# Mutating a nanobody against a LuxR family regulator

The target is a LuxR family two-component transcriptional regulator from Actinomycetes.

Target sequence: MIVDDHEVVRRGIADVVAAAVGLEVVAEAGTAADAMRRGALLKPNVALIDLQLPDGTGIDVIRDLAQTSPETRTIVLTSFDDDDAVAAAVECGARAYVLKTVRGAEIVDVVRAVAAGRILLDDRTLTRRRQAHPDPTASLTASETKVLDLVAKGMTNRDIAEELGLAEKTVKNHVTSMLAKLGLSRRTQVIAWVASQHTTSWR

Starting nanobody (both chains numbered sequentially): QVQLQESGGGLVQAGGSLRLSCAASGSISDYAFMTWYRQAPGKQREWVATMLSSGLKYYASSVEGRFTLSRDNAKNTVYLQMNSLKPEDTAVYYCNLFQDEVDYWGQGTQVTVSS

Predicted starting complex, target first:
């Protein structure tokens, strides 16, 4: 989804994304209200969101999508490199921040990296949580720790539910909470994440 | 299958410079991208910098202006030029390559900055 009130900029980005292999433009919006409505309905994988909108801010759109389409990953578009705007985007969970002046191929690259689960921002919230919790698993509950171990072994939510004597919905809630606490967006990242904690220099 | 080899770590005085290299071998896709992470003793792994396949570069705020990414496509090698090094930069530096939903990791290279 592409959200920008400047039609020429929005159409230009849409054309470049539509021409890229493996990408599809599912929606365009020129206002915050339109973006919120279309985002909730279409649940895009990635949303490119201008901070300056006629009826609000792109931050309002990012916050709304966090409730109505939590799987949508957001990229902030802006005309200026503004530290206050970047800080606000990080606090509401944006994955990247890109200037509108970059080339179309560079926009496509950012979309692909964000779709792959990368965070290309200096995440001050994530840094603060890591400083307050130097052990990456310290904030996990006992149940979440057990779920982490079983997910790392490749078990499904159903298999974990049977193993732990829990409802499958309860296991899903633990997986969701565990991923959020570890700064991961997908369960497929857990195996690689656990492997990165067990390198020779970290063990 | 992809293998990564980091090099260029060592001991340096504060204010000094080092250049890290990450050489990739094997089948590298056109959409692969490379990331530097670091981990200090008793700390969590920290994102340092990412180079996308287009050459677009992103840096953590703690290193921006001091660290510079570059690459040699003929050698499948990404470099991290580290200038104005501080004791806080002391860590094991890891190269990561992401392609086809898989993260590949190097073994790491130690960087030690003495005051």
């Amino acid at each position: 989804m592409i959200v920008d009130d400047h039609e020429v900029v929005r159409r230009g980005i849409a054309d470049v994304v539509a021409a890229a292999v493996g990408l599809e433009v599912v929606a365009e919006a020129g206002t915050a209200a339109d973006a919120m409505r279309r985002g909730a309905l279409l649940k895009p994988n990635v949303a490119l969101i201008d901070l300056q909108l006629p009826d609000g801010t792109g931050i309002d759109v990012i916050r709304d999508l966090a409730q109505t389409s939590p799987e949508t990953r957001t990229i902030v578009l802006t005309s200026f490199d503004d530290d206050d705007a970047v800080a606000a985007a990080v606090e509401c969970g944006a994955r990247a921040y890109v200037l509108k002046t970059v080339r179309g191929a560079e926009i496509v690259d950012v979309v692909r990296a964000v779709a792959a689960g990368r965070i290309l921002l200096d995440d001050r919230t994530l840094t603060r949580r890591r400083q307050a919790h130097p052990d990456p698993t310290a904030s996990l509950t006992a149940s979440e720790t057990k779920v982490l171990d079983l997910v790392a072994k490749g078990m499904t939510n159903r298999d974990i539910a049977e193993e732990l004597g829990l409802a499958e919905k309860t296991v899903k809630n633990h997986v969701t909470s565990m991923l959020a606490k570890l700064g991961l967006s997908r369960r497929t990242q857990v195996i690689a994440w656990v492997a990165s904690q067990h390198t020779t220099s970290w063990r | 299958q992809v293998q990564l080899q980091e090099s260029g770590g060592g001991l340096v005085q504060a204010g000094g410079s080092l250049r890290l290299s990450c050489a990739a071998s094997g089948s590298i896709s056109d959409y692969a991208f490379m990331t530097w992470y670091r981990q200090a003793p008793g700390k969590q792994r920290e994102w340092v910098a990412t180079m996308l396949s287009s050459g677009l570069k992103y840096y953590a705020s703690s290193v921006e202006g001091r660290f510079t990414l570059s690459r040699d496509n003929a050698k499948n090698t990404v470099y991290l030029q580290m200038n104005s090094l501080k004791p806080e930069d002391t860590a094991v530096y890891y190269c990561n390559l992401f392609q086809d939903e898989v993260d590949y990791w190097g073994q790491g290279t130690q960087v030690t900055v003495s005051s």

Every structure and binding outcome here comes from computation, not experiment.

Mutant 1. Changing Y to F at position 31, Y to L at 58 and N to K at 96 was predicted to weaken binding greatly. In the starting design, the first incumbent, Y31 (CDR1) lay against target R112, Y58 (CDR2) covered target V110 and L120, and N96 (CDR3) hydrogen-bonded to target R118. The mutant could not be placed reliably. Lysine may have been repelled by that arginine, or leucine may have covered less than the ring.

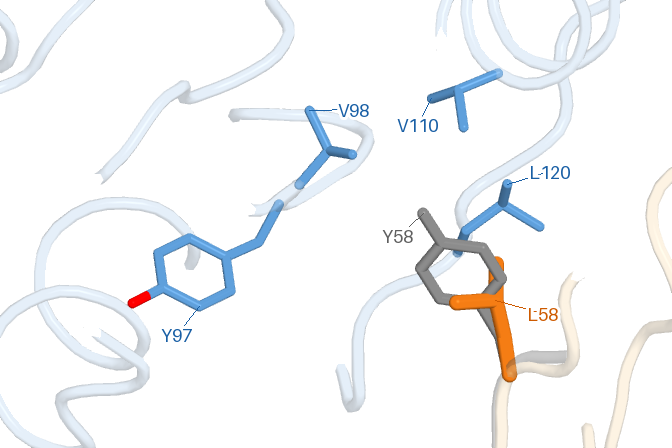
Y to L at position 58, overlaid on the earlier pose near target Y97, V98, V110 and L120, with the old side chain gray, the new one orange and the target blue. Each close-up shows one of several predicted models, with close polar atoms joined by dashes; the discussion ignores those that don't recur across predictions.

Mutant 2. With D to S at position 30, S to T at 54 and Y to L at 58, the design ranked worse than the incumbent. Binder D30 had no steady contact, whereas S54 in CDR2 touched target E106 and hydrogen-bonded to D109. No dependable pose emerged. Leucine at 58, shared with mutant 1, was a suspect but was not tested alone.

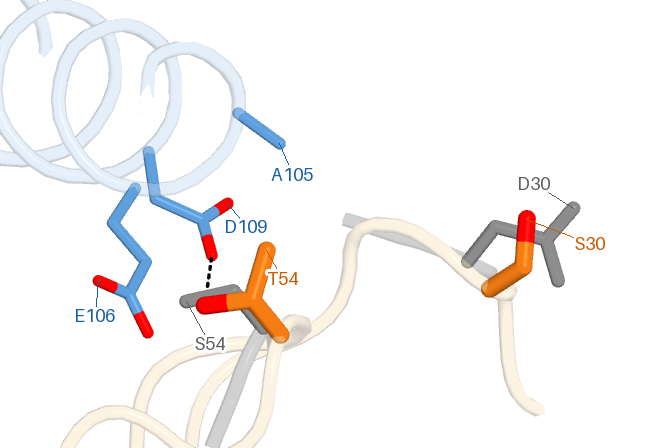
S to T at position 54 and D to S at 30, with target A105, E106 and D109.

Mutant 3. Two CDR3 mutations, F to W at position 98 and D to W at 103, sharply decreased predicted affinity. Binder F98 had rested on target A116 and R118, and D103 had formed a salt bridge with R118. The new pose was uncertain, but tryptophan cannot replace that charge pair, and two large rings may have crowded the site.

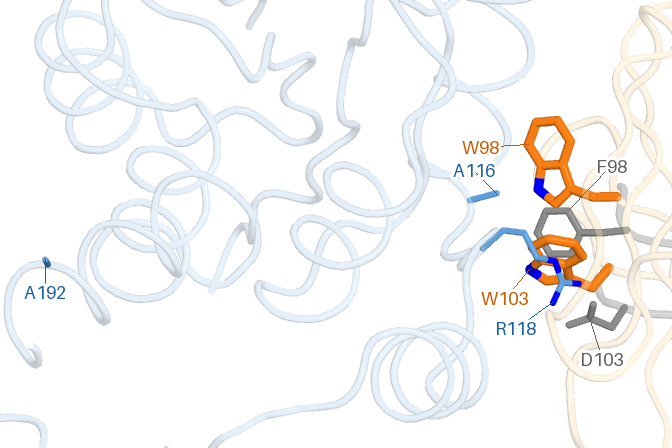
D to W at position 103 and F to W at 98, with target A116, R118 and A192.

Mutant 4. Combining Y to D at position 31, F to Y at 33 and L to P at 56 was predicted to impair binding severely. In the incumbent, Y31 touched target R112, F33 (CDR1) sat on target A113 and R118, and L56 (CDR2) leaned on target E106. With no trustworthy pose, the cause stayed open: proline may have distorted CDR2, or the hydroxyl at 33 may have fitted poorly.

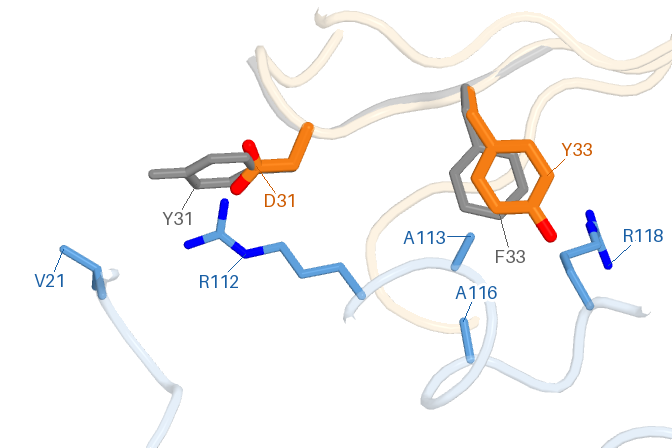
F to Y at position 33 and Y to D at 31, overlaid on the earlier pose near target R112, A113, A116 and R118.

Mutant 5. Y to F at position 31 together with T to R at 50 ranked far worse. Binder Y31 had contacted target R112, and the compact T50 of CDR2 had nestled against target L120. The mutant found no convincing placement. A long, charged arginine would plausibly suit that leucine badly, though the mutation at 31 could also have contributed.

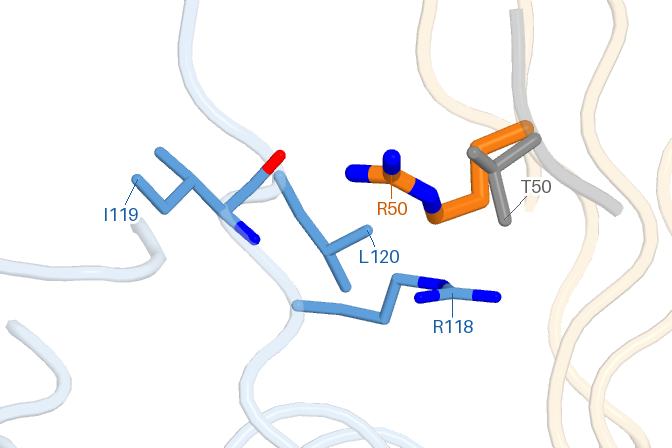
T to R at position 50, overlaid on the earlier pose near target R118, I119 and L120.

Mutant 6. S to A at position 53 and F to Y at 98 were predicted to strengthen binding, and this mutant became the incumbent. In CDR2, S53 had hydrogen-bonded to target D109, which A53 only grazed. Binder Y98 kept the contact with target A116 but no longer lay on R118. These reduced contacts did not explain the gain, and neither mutation could be credited alone.

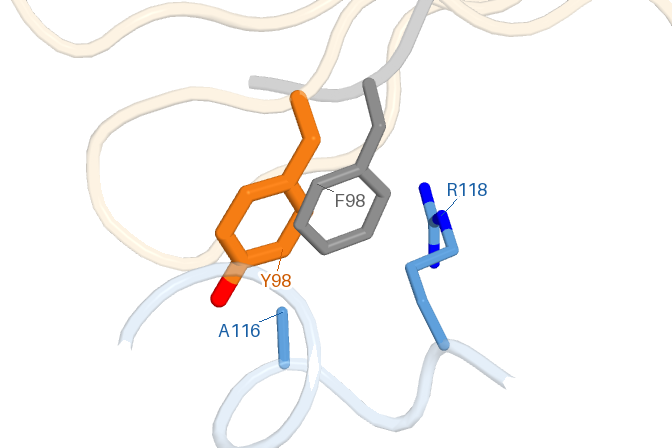
F to Y at position 98, with target A116 and R118.

Mutant 7. Predicted affinity decreased steeply with L to D at position 56, and the incumbent stayed. The binder's leucine had packed against E106 on the target helix, while the aspartate variant had no reliable pose. The mutation probably removed useful nonpolar contact and put one negative charge beside another.

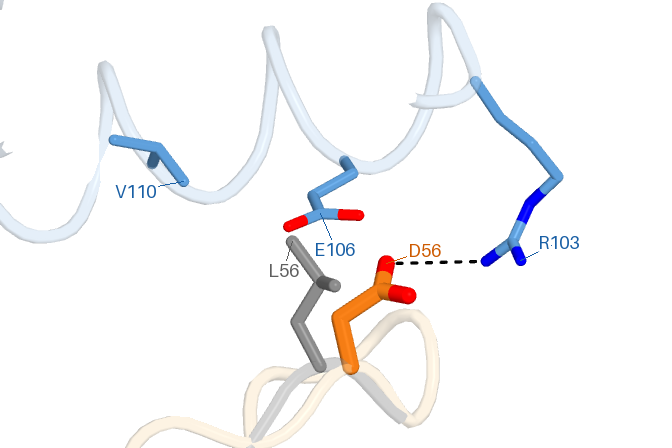
L to D at position 56, with target R103, E106 and V110.

Mutant 8. A design carrying F to Y at position 33, L to I at 56 and Y to F at 98 ranked far below the incumbent. Binder F33 had touched target A113, A116 and R118, L56 had touched E106, and Y98 had touched A116. The new arrangement was unresolved. Phenylalanine at 98 had been compatible with the starting pose, so suspicion fell more on 33 and 56.

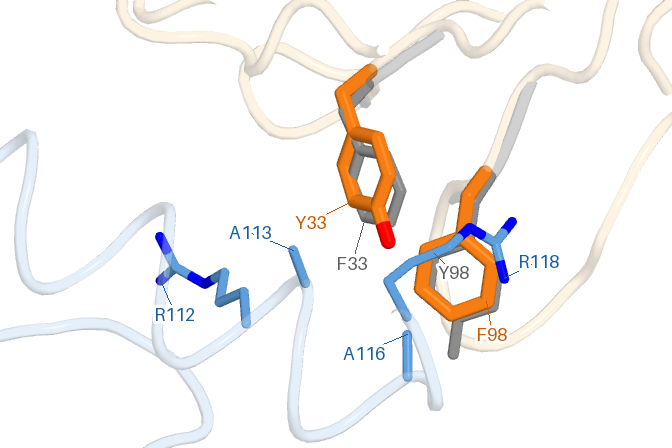
F to Y at position 33 and Y to F at 98, overlaid on the earlier pose near target R112, A113, A116 and R118.

Mutant 9. F to Y at position 33, with L to I at both 52 and 56, was predicted to weaken binding substantially. Binder L52 in CDR2 had lain across target D109 and V110, with F33 and L56 also on that helix. No pose was credible. Isoleucine branches closer to the backbone than leucine and may have fitted less well. Tyrosine at 33 had always come with a mutation at 56, so their effects could not be separated.

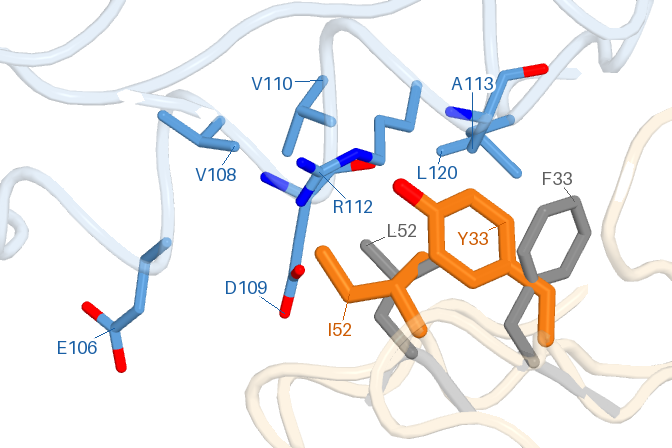
F to Y at position 33 and L to I at 52, overlaid on the earlier pose near target D109, V110, A113 and L120.

Mutant 10. On its own, S to T at position 54 increased predicted affinity and was carried forward. Threonine preserved the binder's backbone and side-chain hydrogen bonds to target D109 and its contact with E106, while also reaching A105. Binder A53 gained a backbone hydrogen bond to D109, and binder Y58 bonded to the backbone of target Y97. The extra methyl group probably filled space against the helix without sacrificing the hydroxyl. This suggested that mutant 2 had suffered from its other mutations or its different background.

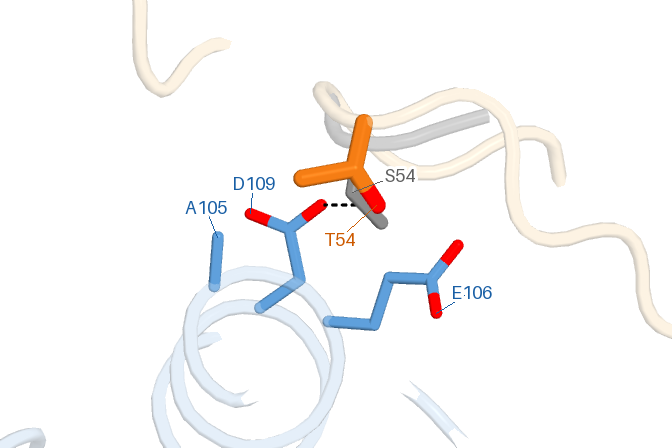
S to T at position 54, with the old binder overlaid on the new pose beside target A105, E106 and D109.

Mutant 11. Y to D at position 31, Y to F at 58 and Q to N at 99 were together predicted to improve binding, giving a new incumbent. Binder F58 gave up the hydrogen bond to target Y97, kept V110 and L120, and added V98 on a target strand. A plain aromatic ring plausibly suited this nonpolar patch. Binder D31 merely brushed target R112, and position 99 in CDR3 had no steady contact before or after. No mutation's share was isolated.

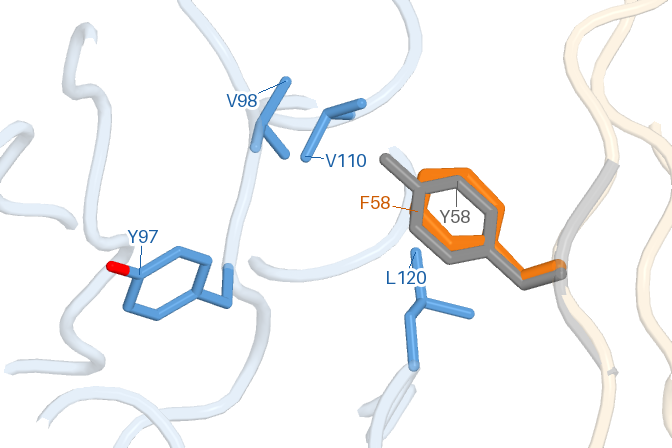
Y to F at position 58, with target Y97, V98, V110 and L120.

Mutant 12. D to S at position 30 and D to T at 31 left predicted affinity about the same, so neither was kept. Binder T31 packed against target R112 where aspartate had only skimmed it, and position 30 still had no steady partner. Closer contact with R112 apparently counted for little.

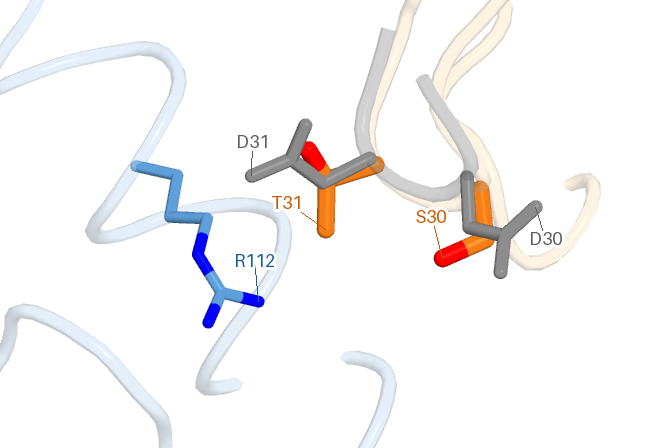
D to T at position 31 and D to S at 30, with target R112.

Mutant 13. The combination of F to V at position 33, T to S at 50 and T to S at 54 ranked much worse. These binder residues had packed on target A113 and R118, on L120, and on A105, E106 and D109, respectively. The mutant's placement was unreliable. Every mutation shrank a contacting side chain, probably leaving gaps, and the last undid the mutation favored in mutant 10.

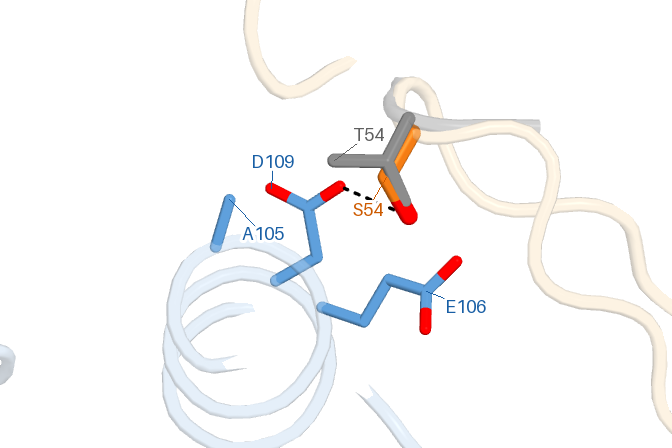
T to S at position 54, with target A105, E106 and D109.

Mutant 14. I to V at position 28 plus D to S at 30 ranked level with the incumbent, which was retained. Neither CDR1 position held a steady contact with the target before or after, which probably explained the indifference.

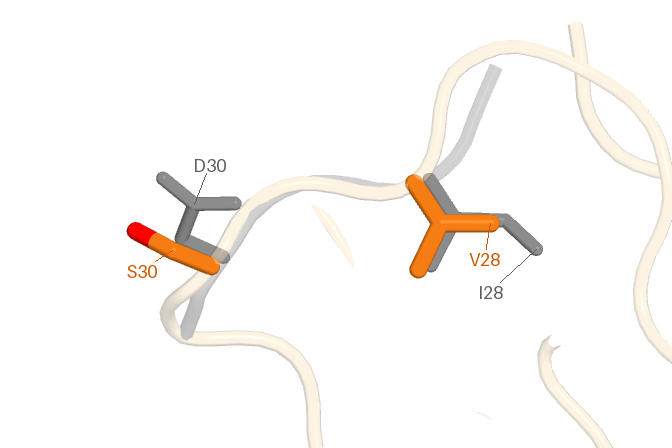
I to V at position 28 and D to S at 30, with no target residue close enough to draw.

Mutant 15. Introducing D to F at position 31, L to H at 52 and L to K at 56 was predicted to impair binding heavily. Binder D31 had scarcely met target R112, but the leucines had covered target E106, D109 and V110. No firm pose remained. Although lysine could in principle pair with E106, polar replacements may have cost the fit that the leucines provided.

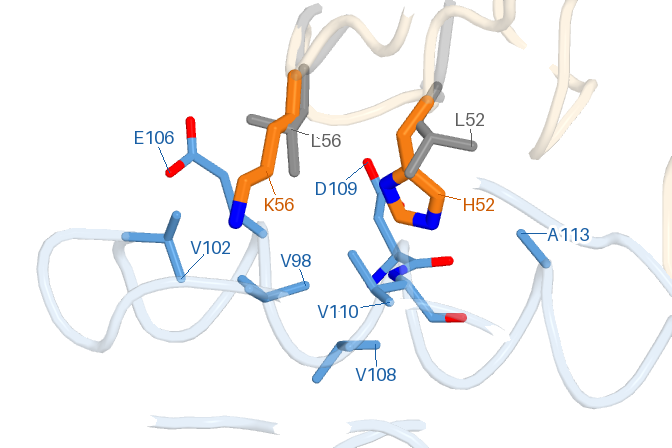
L to H at position 52 and L to K at 56, overlaid on the earlier pose near target E106, D109 and V110.

Mutant 16. T to E at position 35, A to Y at 53 and F to W at 58 greatly decreased predicted affinity. In CDR1, E35 formed a salt bridge with target R118, which threonine had hardly reached, and Y53 kept the backbone bond to target D109. However, the pose shifted. Binder W58 touched target L120 and L121 but left V98 and V110. In the framework, W47 lost target L120 and L121, and S61 moved its backbone bond from target D122 to D123. The added bulk may have displaced the nanobody, outweighing the salt bridge.

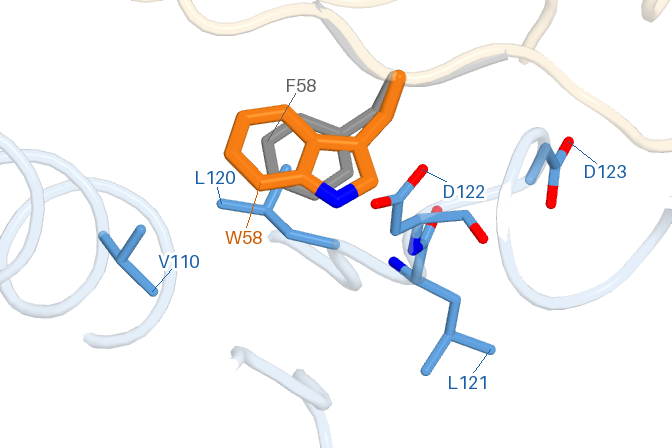
F to W at position 58, with the old binder overlaid on the new pose beside target V110, L120, L121, D122 and D123.

Mutant 17. D to E at position 31, E to D at 101 and V to T at 102 made no clear difference to predicted binding and were not adopted. The longer E31 packed against target R112 and formed a salt bridge, while binder positions 101 and 102 in CDR3 remained without steady contacts. Charge pairs exposed to water often add little, which may have applied here.

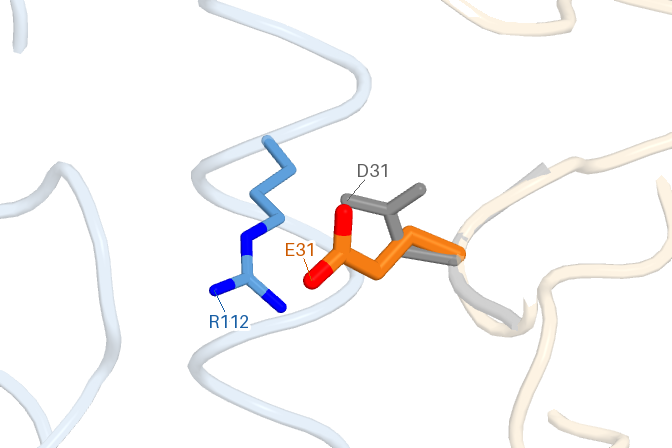
D to E at position 31, with target R112.

Mutant 18. With F to S at position 33, T to I at 35 and L to F at 52, the design ranked far worse than the incumbent. Binder F33 had covered target A113 and R118, T35 had just grazed R118, and L52 had fitted against D109 and V110. The pose could not be established. Serine may have left a hollow, and phenylalanine may have crowded the helix.

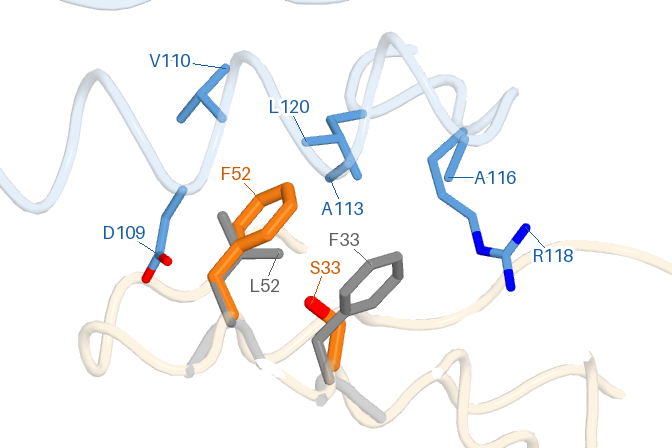
L to F at position 52 and F to S at 33, overlaid on the earlier pose near target D109, V110, A113 and R118.

The best design overall was mutant 11, which ranked far better than the start and had a moderately confident predicted interface. It carried Y to D at position 31, S to A at 53, S to T at 54, Y to F at 58, F to Y at 98 and Q to N at 99.

Final sequence: QVQLQESGGGLVQAGGSLRLSCAASGSISDDAFMTWYRQAPGKQREWVATMLATGLKFYASSVEGRFTLSRDNAKNTVYLQMNSLKPEDTAVYYCNLYNDEVDYWGQGTQVTVSS

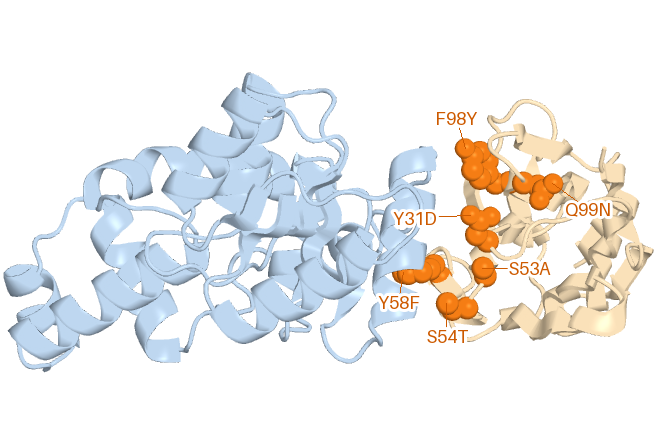
The final complex, with the target pale blue, the binder pale orange and side chains that differ from the start as orange spheres.

Against this target, the predictions favored a close fit along the helix from A105 to A116 and the loop after it. On the binder, that meant threonine at 54, hydrogen-bonding to target D109 alongside the backbone of A53, and leucines at 52 and 56. It also meant F58, T50 and W47 over the target's nonpolar V98, V110, L120 and L121, with S61 bonding to target D122. Binder F33 and Y98 covered target A113 and A116, while N96 and D103 gave target R118 polar and acidic partners.

The predictions argued most directly against aspartate at binder position 56. Replacing F33, T50 or L52, putting leucine or tryptophan at 58, and removing the partners of target R118 were also disfavored, though only in combinations. Mutations at binder positions 28, 30, 101 and 102, and closer contact between 31 and target R112, offered no clear predicted gain.